# Recognizing a mixed surface on an AsnC family regulator

A surface that mixes exposed hydrocarbon with charged groups poses an awkward problem: a binder must cover the nonpolar parts while compensating any polar group it takes out of water. This site on an AsnC family transcriptional regulator from Thermoprotei was such a surface, with aliphatic side chains and tyrosines lying near carboxylates, a lysine and open loop backbone.

Target sequence: MAAQETVVAYVILVVSVGQEYRILEEIKKLKEVKDAHIVYGEYDIIAQVEVDSIKKLENVIRSIRNIKGVLRSITLICSG

The binder was an antibody Fv, which began as: VH: QITLKESGPTLVKPTQTLTLTCTFSGFSLATDPVILSWIRQPPGKALEWLASIHLNDIKLYNPSLKSRLTVTKDTSKNQVVLTMTNMDPVDTATYYCARLEPVGFAYWGQGTLVTVSS VL: DIQMTQSPSSLSTSVGDRVTITCRASQDVIYLLAWYQQKPGKAPKLLIYDADKLLSGVASRFSGSGSGTDFTFTISSLQPEDVATYFCQQLLKRPLTFGQGTKLEIK

Structure prediction before any mutation:
């Protein structure tokens, strides 16, 4: 049995204007998303993602990017 | 049942500060995930977005006017207040309160004309 | 800032005619474009969102099309109650910007 380690990442989103709350609710439905918030400034939403592999992280990011109104995403993978 | 109404002075002298109040009903800025905005329209010209305020008190301003604008809310009174400093005749416009939905600005107040004249 | 430019600035036509209004964005706004109707002394009324989607309760003679930078608003058969000014608006990014409007009149 191979040891599995939790991969924690923060996904930062830019979304179309007025879609912030809808996209937030869609993101929160993803089981891998542990927390999410509307923020302001250059970016609109931050989400904390926890998965057990980098490949699973890529799939979650793809799911988030496919949400209508998501314009850009940046993923920050936590060290450790 | 959702309503918005702007109130405040209709005549302001140059350099004075304008204060407008949007009174709304049918929703709550304390509990509902909604965005209220101020938009103005000079006579015969395009609408111009001024500011927005969110449930979580995030405030966003048109960068060209940011130094002159302040938006606040009073959730107990169902009110949002716009303050605009250093008024000038070019600021003569109808000022609207509007609620932004994912589809766009679906709910508007009737607007209030503010004339800036010496 | 994204400029929204409408054409024509005014249009006079007859009841029953097809009306076409165009809107050009200075940058690609994808499909994030809305159309509003504004009658004199009244606030704007949202008609179309996401370029081509009709808001519930809006008459089916209104339609929109386009993507990217070039958008079209159409009234298939003009009715007397359609006399108004029509505006486009982009929702891609702040500041939110509106077209200057097209004034529609009946001959």
């Amino acid at each position: 049995m191979a040891a599995q380690e939790t991969v924690v990442a923060y996904v930062i989103l830019v979304v179309s204007v007025g879609q912030e709350y809808r996209i937030l609710e869609e993101i929160k439905k993803l089981k891998e998303v542990k927390d999410a918030h509307i923020v302001y400034g250059e970016y609109d939403i931050i989400a904390q993602v926890e998965v057990d592999s980098i490949k699973k992280l890529e799939n979650v990011i793809r799911s988030i990017r496919n949400i209508k109104g998501v314009l850009r995403s940046i993923t920050l993978i936590c060290s450790g | 049942q959702i309503t918005l109404k702007e109130s405040g002075p209709t005549l302001v002298k140059p350099t004075q500060t304008l204060t407008l109040t949007c009174t709304f009903s049918g929703f709550s800025l304390a509990t509902d995930p909604v965005i209220l905005s101020w938009i103005r329209q000079p006579p015969g010209k395009a609408l111009e977005w001024l500011a927005s305020i969110h449930l979580n008190d995030i405030k966003l301003y048109n960068p060209s006017l940011k130094s002159r604008l302040t938006v606040t809310k009073d959730t107990s009174k169902n009110q949002v207040v716009l303050t605009m400093t250093n008024m000038d005749p070019v600021d003569t416009a109808t000022y609207y309160c509007a609620r932004l939905e994912p589809v766009g600005f679906a709910y508007w107040g009737q607007g209030t004309l503010v004339t800036v004249s010496s | 800032d994204i400029q929204m430019t409408q054409s024509p600035s005014s249009l006079s036509t007859s009841v029953g005619d097809r009306v076409t209004i165009t809107c050009r964005a200075s940058q690609d706004v994808i499909y994030l474009l809305a159309w509003y109707q504004q009658k004199p002394g009244k606030a704007p009324k949202l008609l179309i969102y996401d370029a081509d989607k009709l808001l519930s309760g809006v008459a089916s003679r209104f339609s929109g099309s386009g993507s990217g930078t070039d958008f079209t608003f159409t009234i298939s058969s003009l009715q007397p109650e359609d006399v108004a000014t029509y505006f486009c608006q982009q929702l891609l990014k702040r500041p939110l910007t509106f077209g200057q409007g097209t004034k529609l009149e009946i001959k």

All structures and effects on binding described here came from computation rather than measurement. Each candidate carried one swap and was compared with the template, the best design up to that point. Residues were numbered sequentially along each chain.

## 1. Light-chain R94I

With R94I in light-chain CDR3, the candidate was expected to be a far weaker binder. The arginine had rested against target V17 and formed salt bridges with target E20 and D44. Isoleucine offered hydrocarbon but no charge, probably leaving those carboxylates without a partner. No reliable complex was modelled.

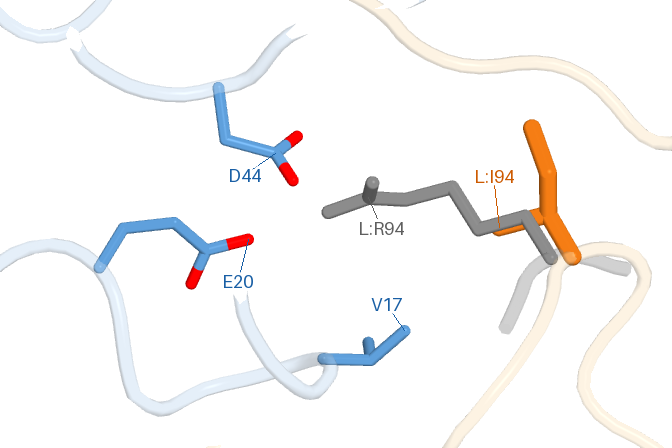
Light-chain R94I laid onto the template's pose near target V17, E20 and D44, with the old side chain gray, the new one orange and target residues blue. Dashes in these pictures mark polar contacts in a single prediction; some don't hold up in repeat predictions, and the text doesn't count them.

## 2. Heavy-chain L100K

The swap L100K in heavy-chain CDR3 was predicted to give a much weaker binder. Leucine had covered target V17 and G18, whereas the lysine candidate could not be placed with confidence. Burying an ammonium group against this uncharged stretch would plausibly cost hydration with little in return.

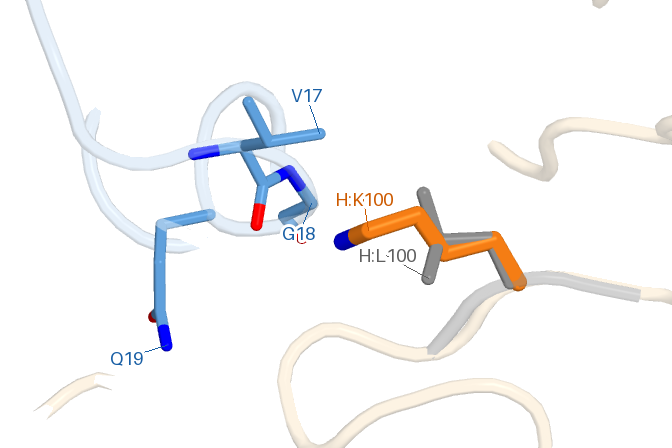
Heavy-chain L100K laid onto the template's pose beside target V17, G18 and Q19.

## 3. Light-chain L32I

A far weaker binder was expected from L32I in light-chain CDR1. Leucine had lain against target S16 and L71; with isoleucine, the binding geometry became uncertain. Since the two are isomers, the likely cause was shape, with the branch moved closer to the backbone.

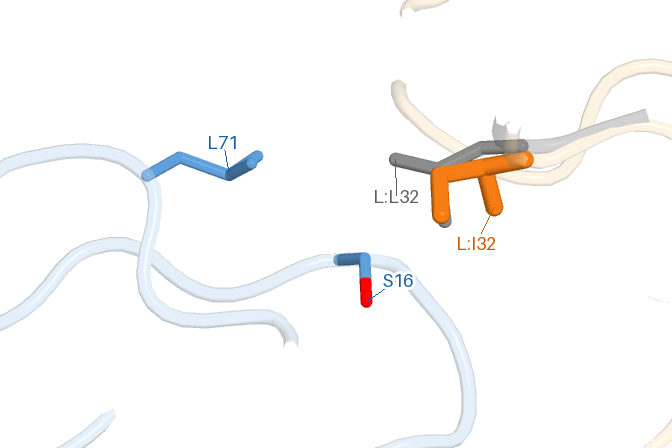
Light-chain L32I laid onto the template's pose beside target S16 and L71.

## 4. Light-chain R94Q

The light-chain R94Q candidate was expected to be a much weaker binder. It yielded no dependable model of the complex. Glutamine can donate hydrogen bonds, but it is neutral and shorter than arginine, so polarity alone apparently could not replace the salt bridges to target E20 and D44.

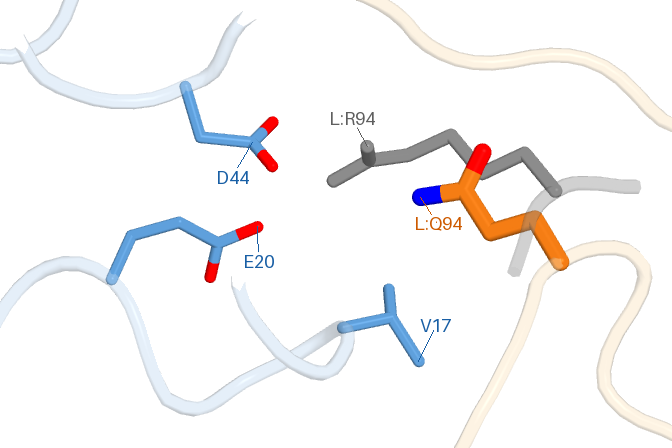
Light-chain R94Q with target V17, E20 and D44.

## 5. Heavy-chain H54Y

H54Y, in heavy-chain CDR2, was expected to make a stronger binder. Histidine had only grazed target Y21. Tyrosine settled against target E20 and Y21 and hydrogen-bonded to E20, while heavy-chain I35 gained contact with target G18. The longer aromatic side chain seemed to suit this helix by offering both a broad face and a hydroxyl. This candidate became the template.

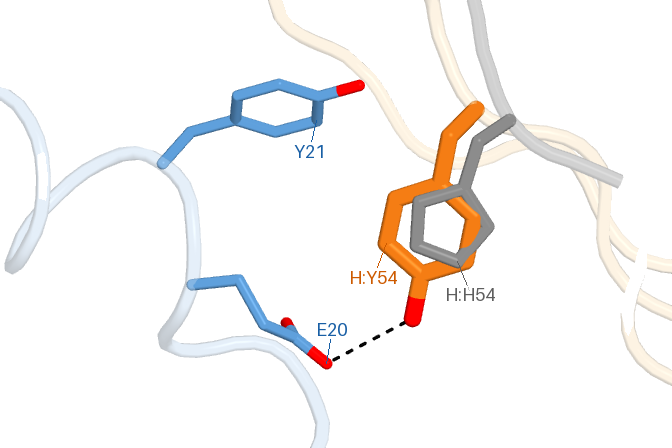
Heavy-chain H54Y with target E20 and Y21.

## 6. Light-chain R94L

On the new template, light-chain R94L was predicted to produce a far weaker binder. Its contacts could not be assigned reliably. Leucine might have covered target V17, but like isoleucine and glutamine it could not form salt bridges with target E20 and D44, again suggesting a need for arginine's charge and reach.

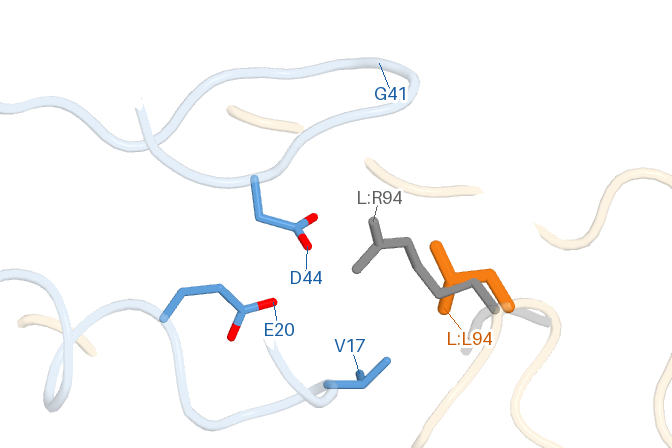
Light-chain R94L laid onto the template's pose near target V17, E20, G41 and D44.

## 7. Light-chain K93N

Carrying K93N in light-chain CDR3, the Fv was expected to be a much weaker binder. Lysine had made only glancing contact with target V17, and the asparagine candidate had no trustworthy bound arrangement. Direct contacts did not explain so large a loss; an altered loop shape beside light-chain R94 was one possibility.

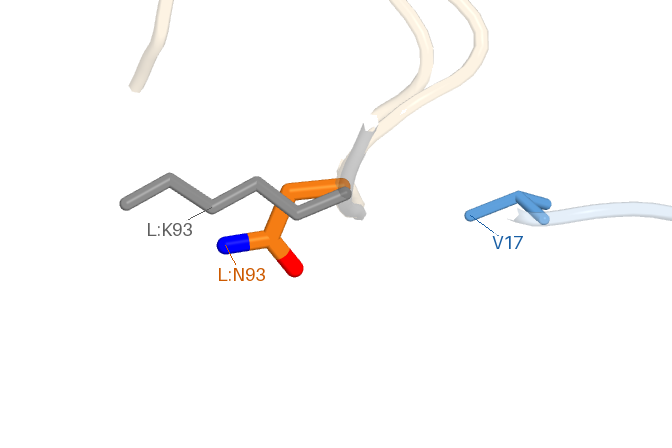
Light-chain K93N laid onto the template's pose near target V17.

## 8. Heavy-chain N56D

The N56D swap in heavy-chain CDR2 was expected to leave binding about the same. Asparagine had brushed target Y21 and I38, and aspartate brushed only Y21; elsewhere, light-chain L92 gained contact with target L71. Both short side chains probably engaged the surface too little for charge to matter. The template kept its asparagine.

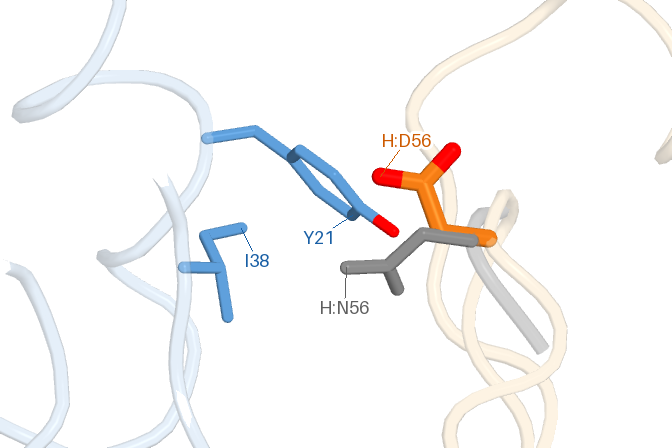
Heavy-chain N56D with target Y21 and I38.

## 9. Heavy-chain I35Y

For I35Y in heavy-chain CDR1, the prediction was a far weaker binder. Isoleucine had fitted against target G18 and Y21, but no convincing complex emerged with tyrosine. A glycine lets a partner approach closely, and the bulky ring may have obstructed that approach.

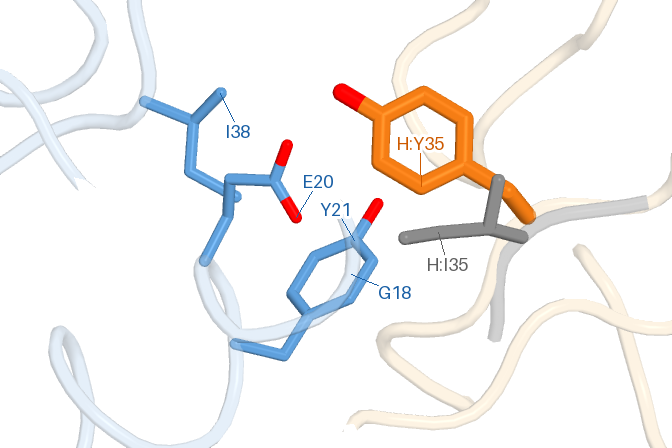
Heavy-chain I35Y laid onto the template's pose near target G18, E20, Y21 and I38.

## 10. Heavy-chain P33G

A weaker binder was expected with P33G in heavy-chain CDR1. Proline's ring had leaned on target Y21, which glycine scarcely reached. Proline pairs well with aromatic rings and also restrains the backbone, so lost contact and added flexibility could both have contributed.

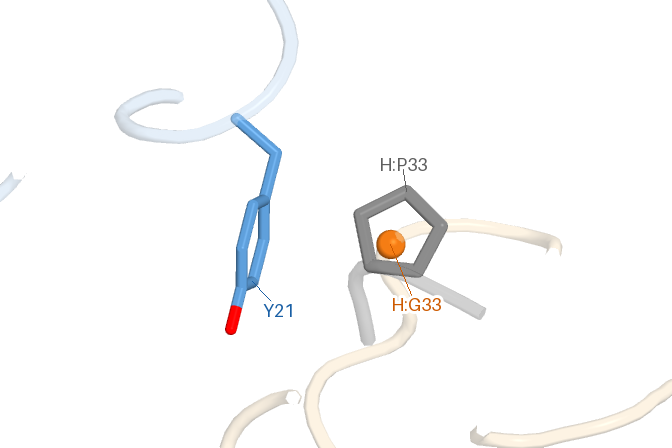
Heavy-chain P33G with target Y21.

## 11. Light-chain L91I

L91I in light-chain CDR3 was predicted to give a weaker binder. The hydrogen bond between this residue's backbone and that of target V17 survived, and isoleucine even added nonpolar contact with V17. The contacts therefore did not account for the decline, although branching near the backbone may have strained the loop.

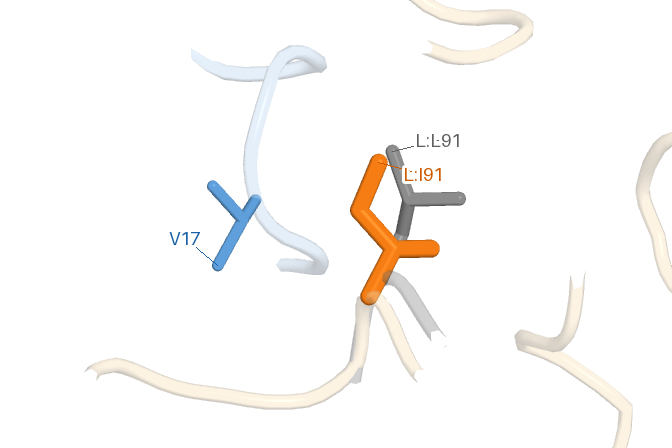
Light-chain L91I with target V17.

## 12. Light-chain D50Y

The candidate with D50Y in light-chain CDR2 was expected to be a far weaker binder. Aspartate had formed a salt bridge with target K68, and with tyrosine the complex could not be modelled confidently. Loss of the charge pair was a likely cause, though this swap could not separate that from the effect of added bulk.

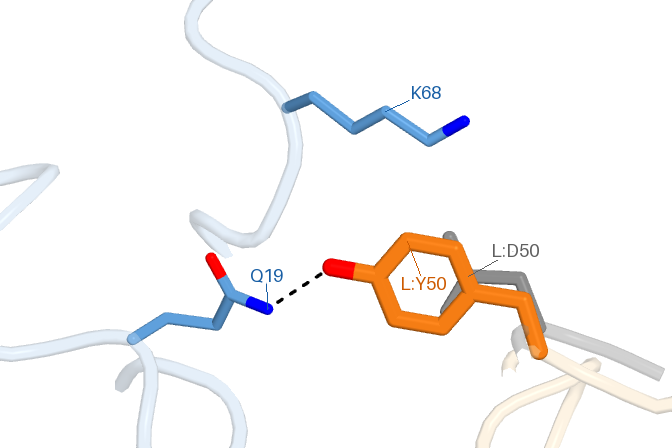
Light-chain D50Y with target Q19 and K68.

## 13. Light-chain L96K

With L96K in light-chain CDR3, a much weaker binder was predicted. Leucine had helped enclose target V17, while the lysine candidate's placement was unresolved. As at heavy-chain position 100, a charged tip seemed ill suited to the nonpolar lining around this valine.

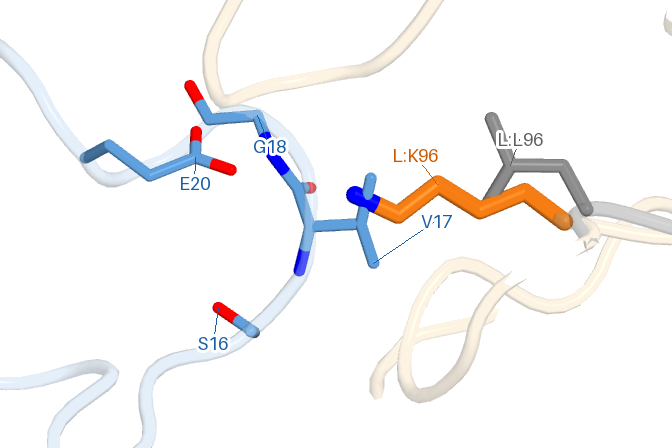
Light-chain L96K laid onto the template's pose near target S16, V17, G18 and E20.

## 14. Heavy-chain L60Y

The L60Y swap in heavy-chain CDR2 was expected to yield a stronger binder. Both side chains lay against target Y40, but an aromatic ring may have matched it better. Other contacts shifted too, leaving the cause uncertain: light-chain L92 took over from L32 against target L71, heavy-chain L55 lost its packing with target Y21, and light-chain K53 came near the like-charged target K68. The swap joined H54Y in the template.

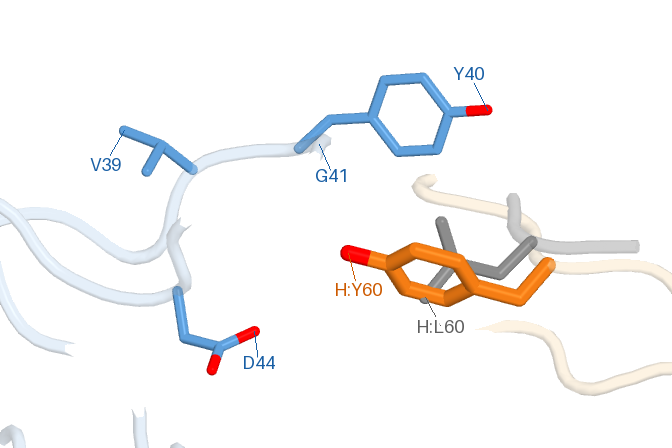
Heavy-chain L60Y with target V39, Y40, G41 and D44.

## 15. Heavy-chain N56E

With heavy-chain N56E, the Fv was expected to be a stronger binder. Where asparagine had merely skimmed target Y21 and I38, glutamate lay against both and hydrogen-bonded to Y21. Aspartate had brought the same charge to an earlier template without benefit, suggesting that the extra methylene supplied the necessary reach. The swap was carried forward.

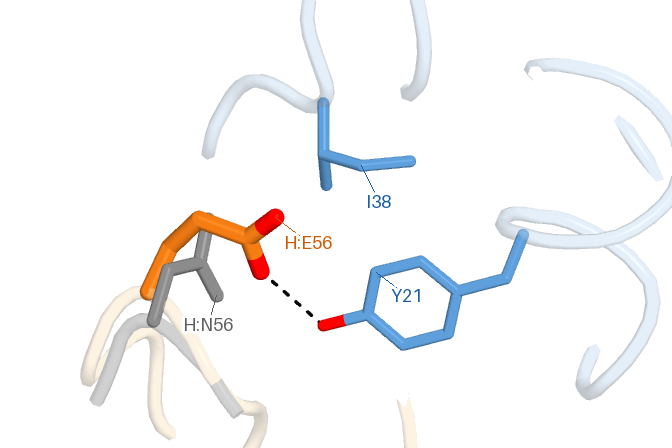
Heavy-chain N56E with target Y21 and I38.

## 16. Heavy-chain I58L

I58L in heavy-chain CDR2 was predicted to make a far weaker binder. Isoleucine had spanned target I38, V39 and Y40, of which leucine retained only Y40. Heavy-chain E56 also lost its packing with target I38, heavy-chain Y60 its hydrogen bond to the target G41 backbone, and heavy-chain L100 its packing with target V17. Isoleucine's shape apparently helped seat the wider interface.

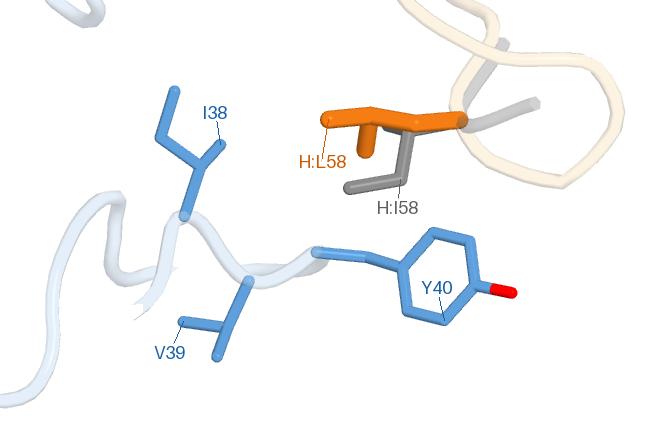
Heavy-chain I58L with target I38, V39 and Y40.

## 17. Heavy-chain L100R

The heavy-chain L100R candidate was expected to be a much weaker binder. Leucine had sat against target V17 and G18, and arginine gave no secure bound structure. Together with the lysine result, this suggested that the spot could not accommodate a long, positively charged side chain.

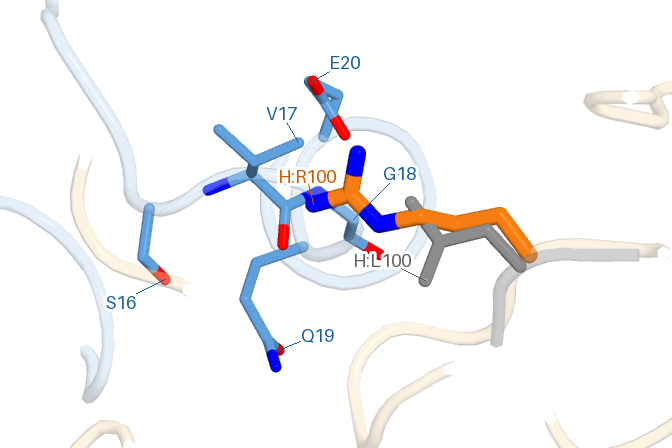
Heavy-chain L100R laid onto the template's pose near target S16, V17, G18, Q19 and E20.

## What the site favored

The best design combined heavy-chain H54Y, N56E and L60Y with an unchanged light chain. It was expected to be a far stronger binder than the starting Fv, and its interface was modelled with confidence.

Final sequence: VH: QITLKESGPTLVKPTQTLTLTCTFSGFSLATDPVILSWIRQPPGKALEWLASIYLEDIKYYNPSLKSRLTVTKDTSKNQVVLTMTNMDPVDTATYYCARLEPVGFAYWGQGTLVTVSS VL: DIQMTQSPSSLSTSVGDRVTITCRASQDVIYLLAWYQQKPGKAPKLLIYDADKLLSGVASRFSGSGSGTDFTFTISSLQPEDVATYFCQQLLKRPLTFGQGTKLEIK

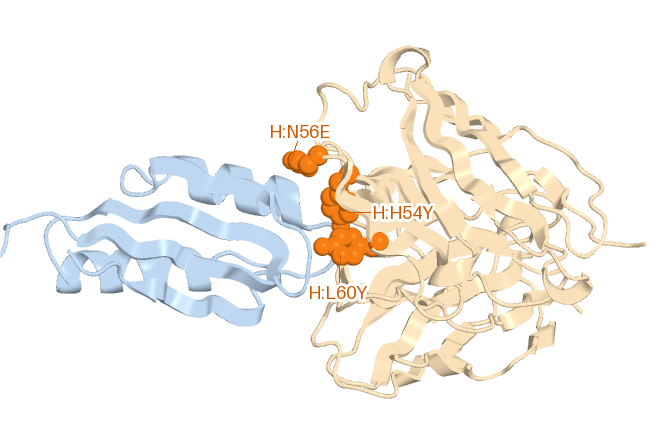
The whole final complex, with the target pale blue, the binder pale orange and side chains that differ from the start as orange spheres.

The predictions favored a nonpolar enclosure for target V17 and G18, lined by heavy-chain I35 and L100 and light-chain L96, with a backbone hydrogen bond from light-chain L91. Around it they favored complementary charges: light-chain R94 for target E20 and D44, and light-chain D50 for target K68. The target's tyrosines were best served by rings and sufficient reach, with heavy-chain P33, Y54 and E56 at Y21, and heavy-chain Y60 alongside the branched I58 at Y40.

The computed outcomes argued against replacing the salt-bridge partners with neutral residues, putting positive charges in place of the leucines around target V17, adding a bulky ring at heavy-chain position 35 or stripping the ring from heavy-chain P33. They also counselled caution with mild-looking swaps, since light-chain K93N and the exchanges between leucine and isoleucine at light-chain 32, light-chain 91 and heavy-chain 58 were all expected to weaken binding.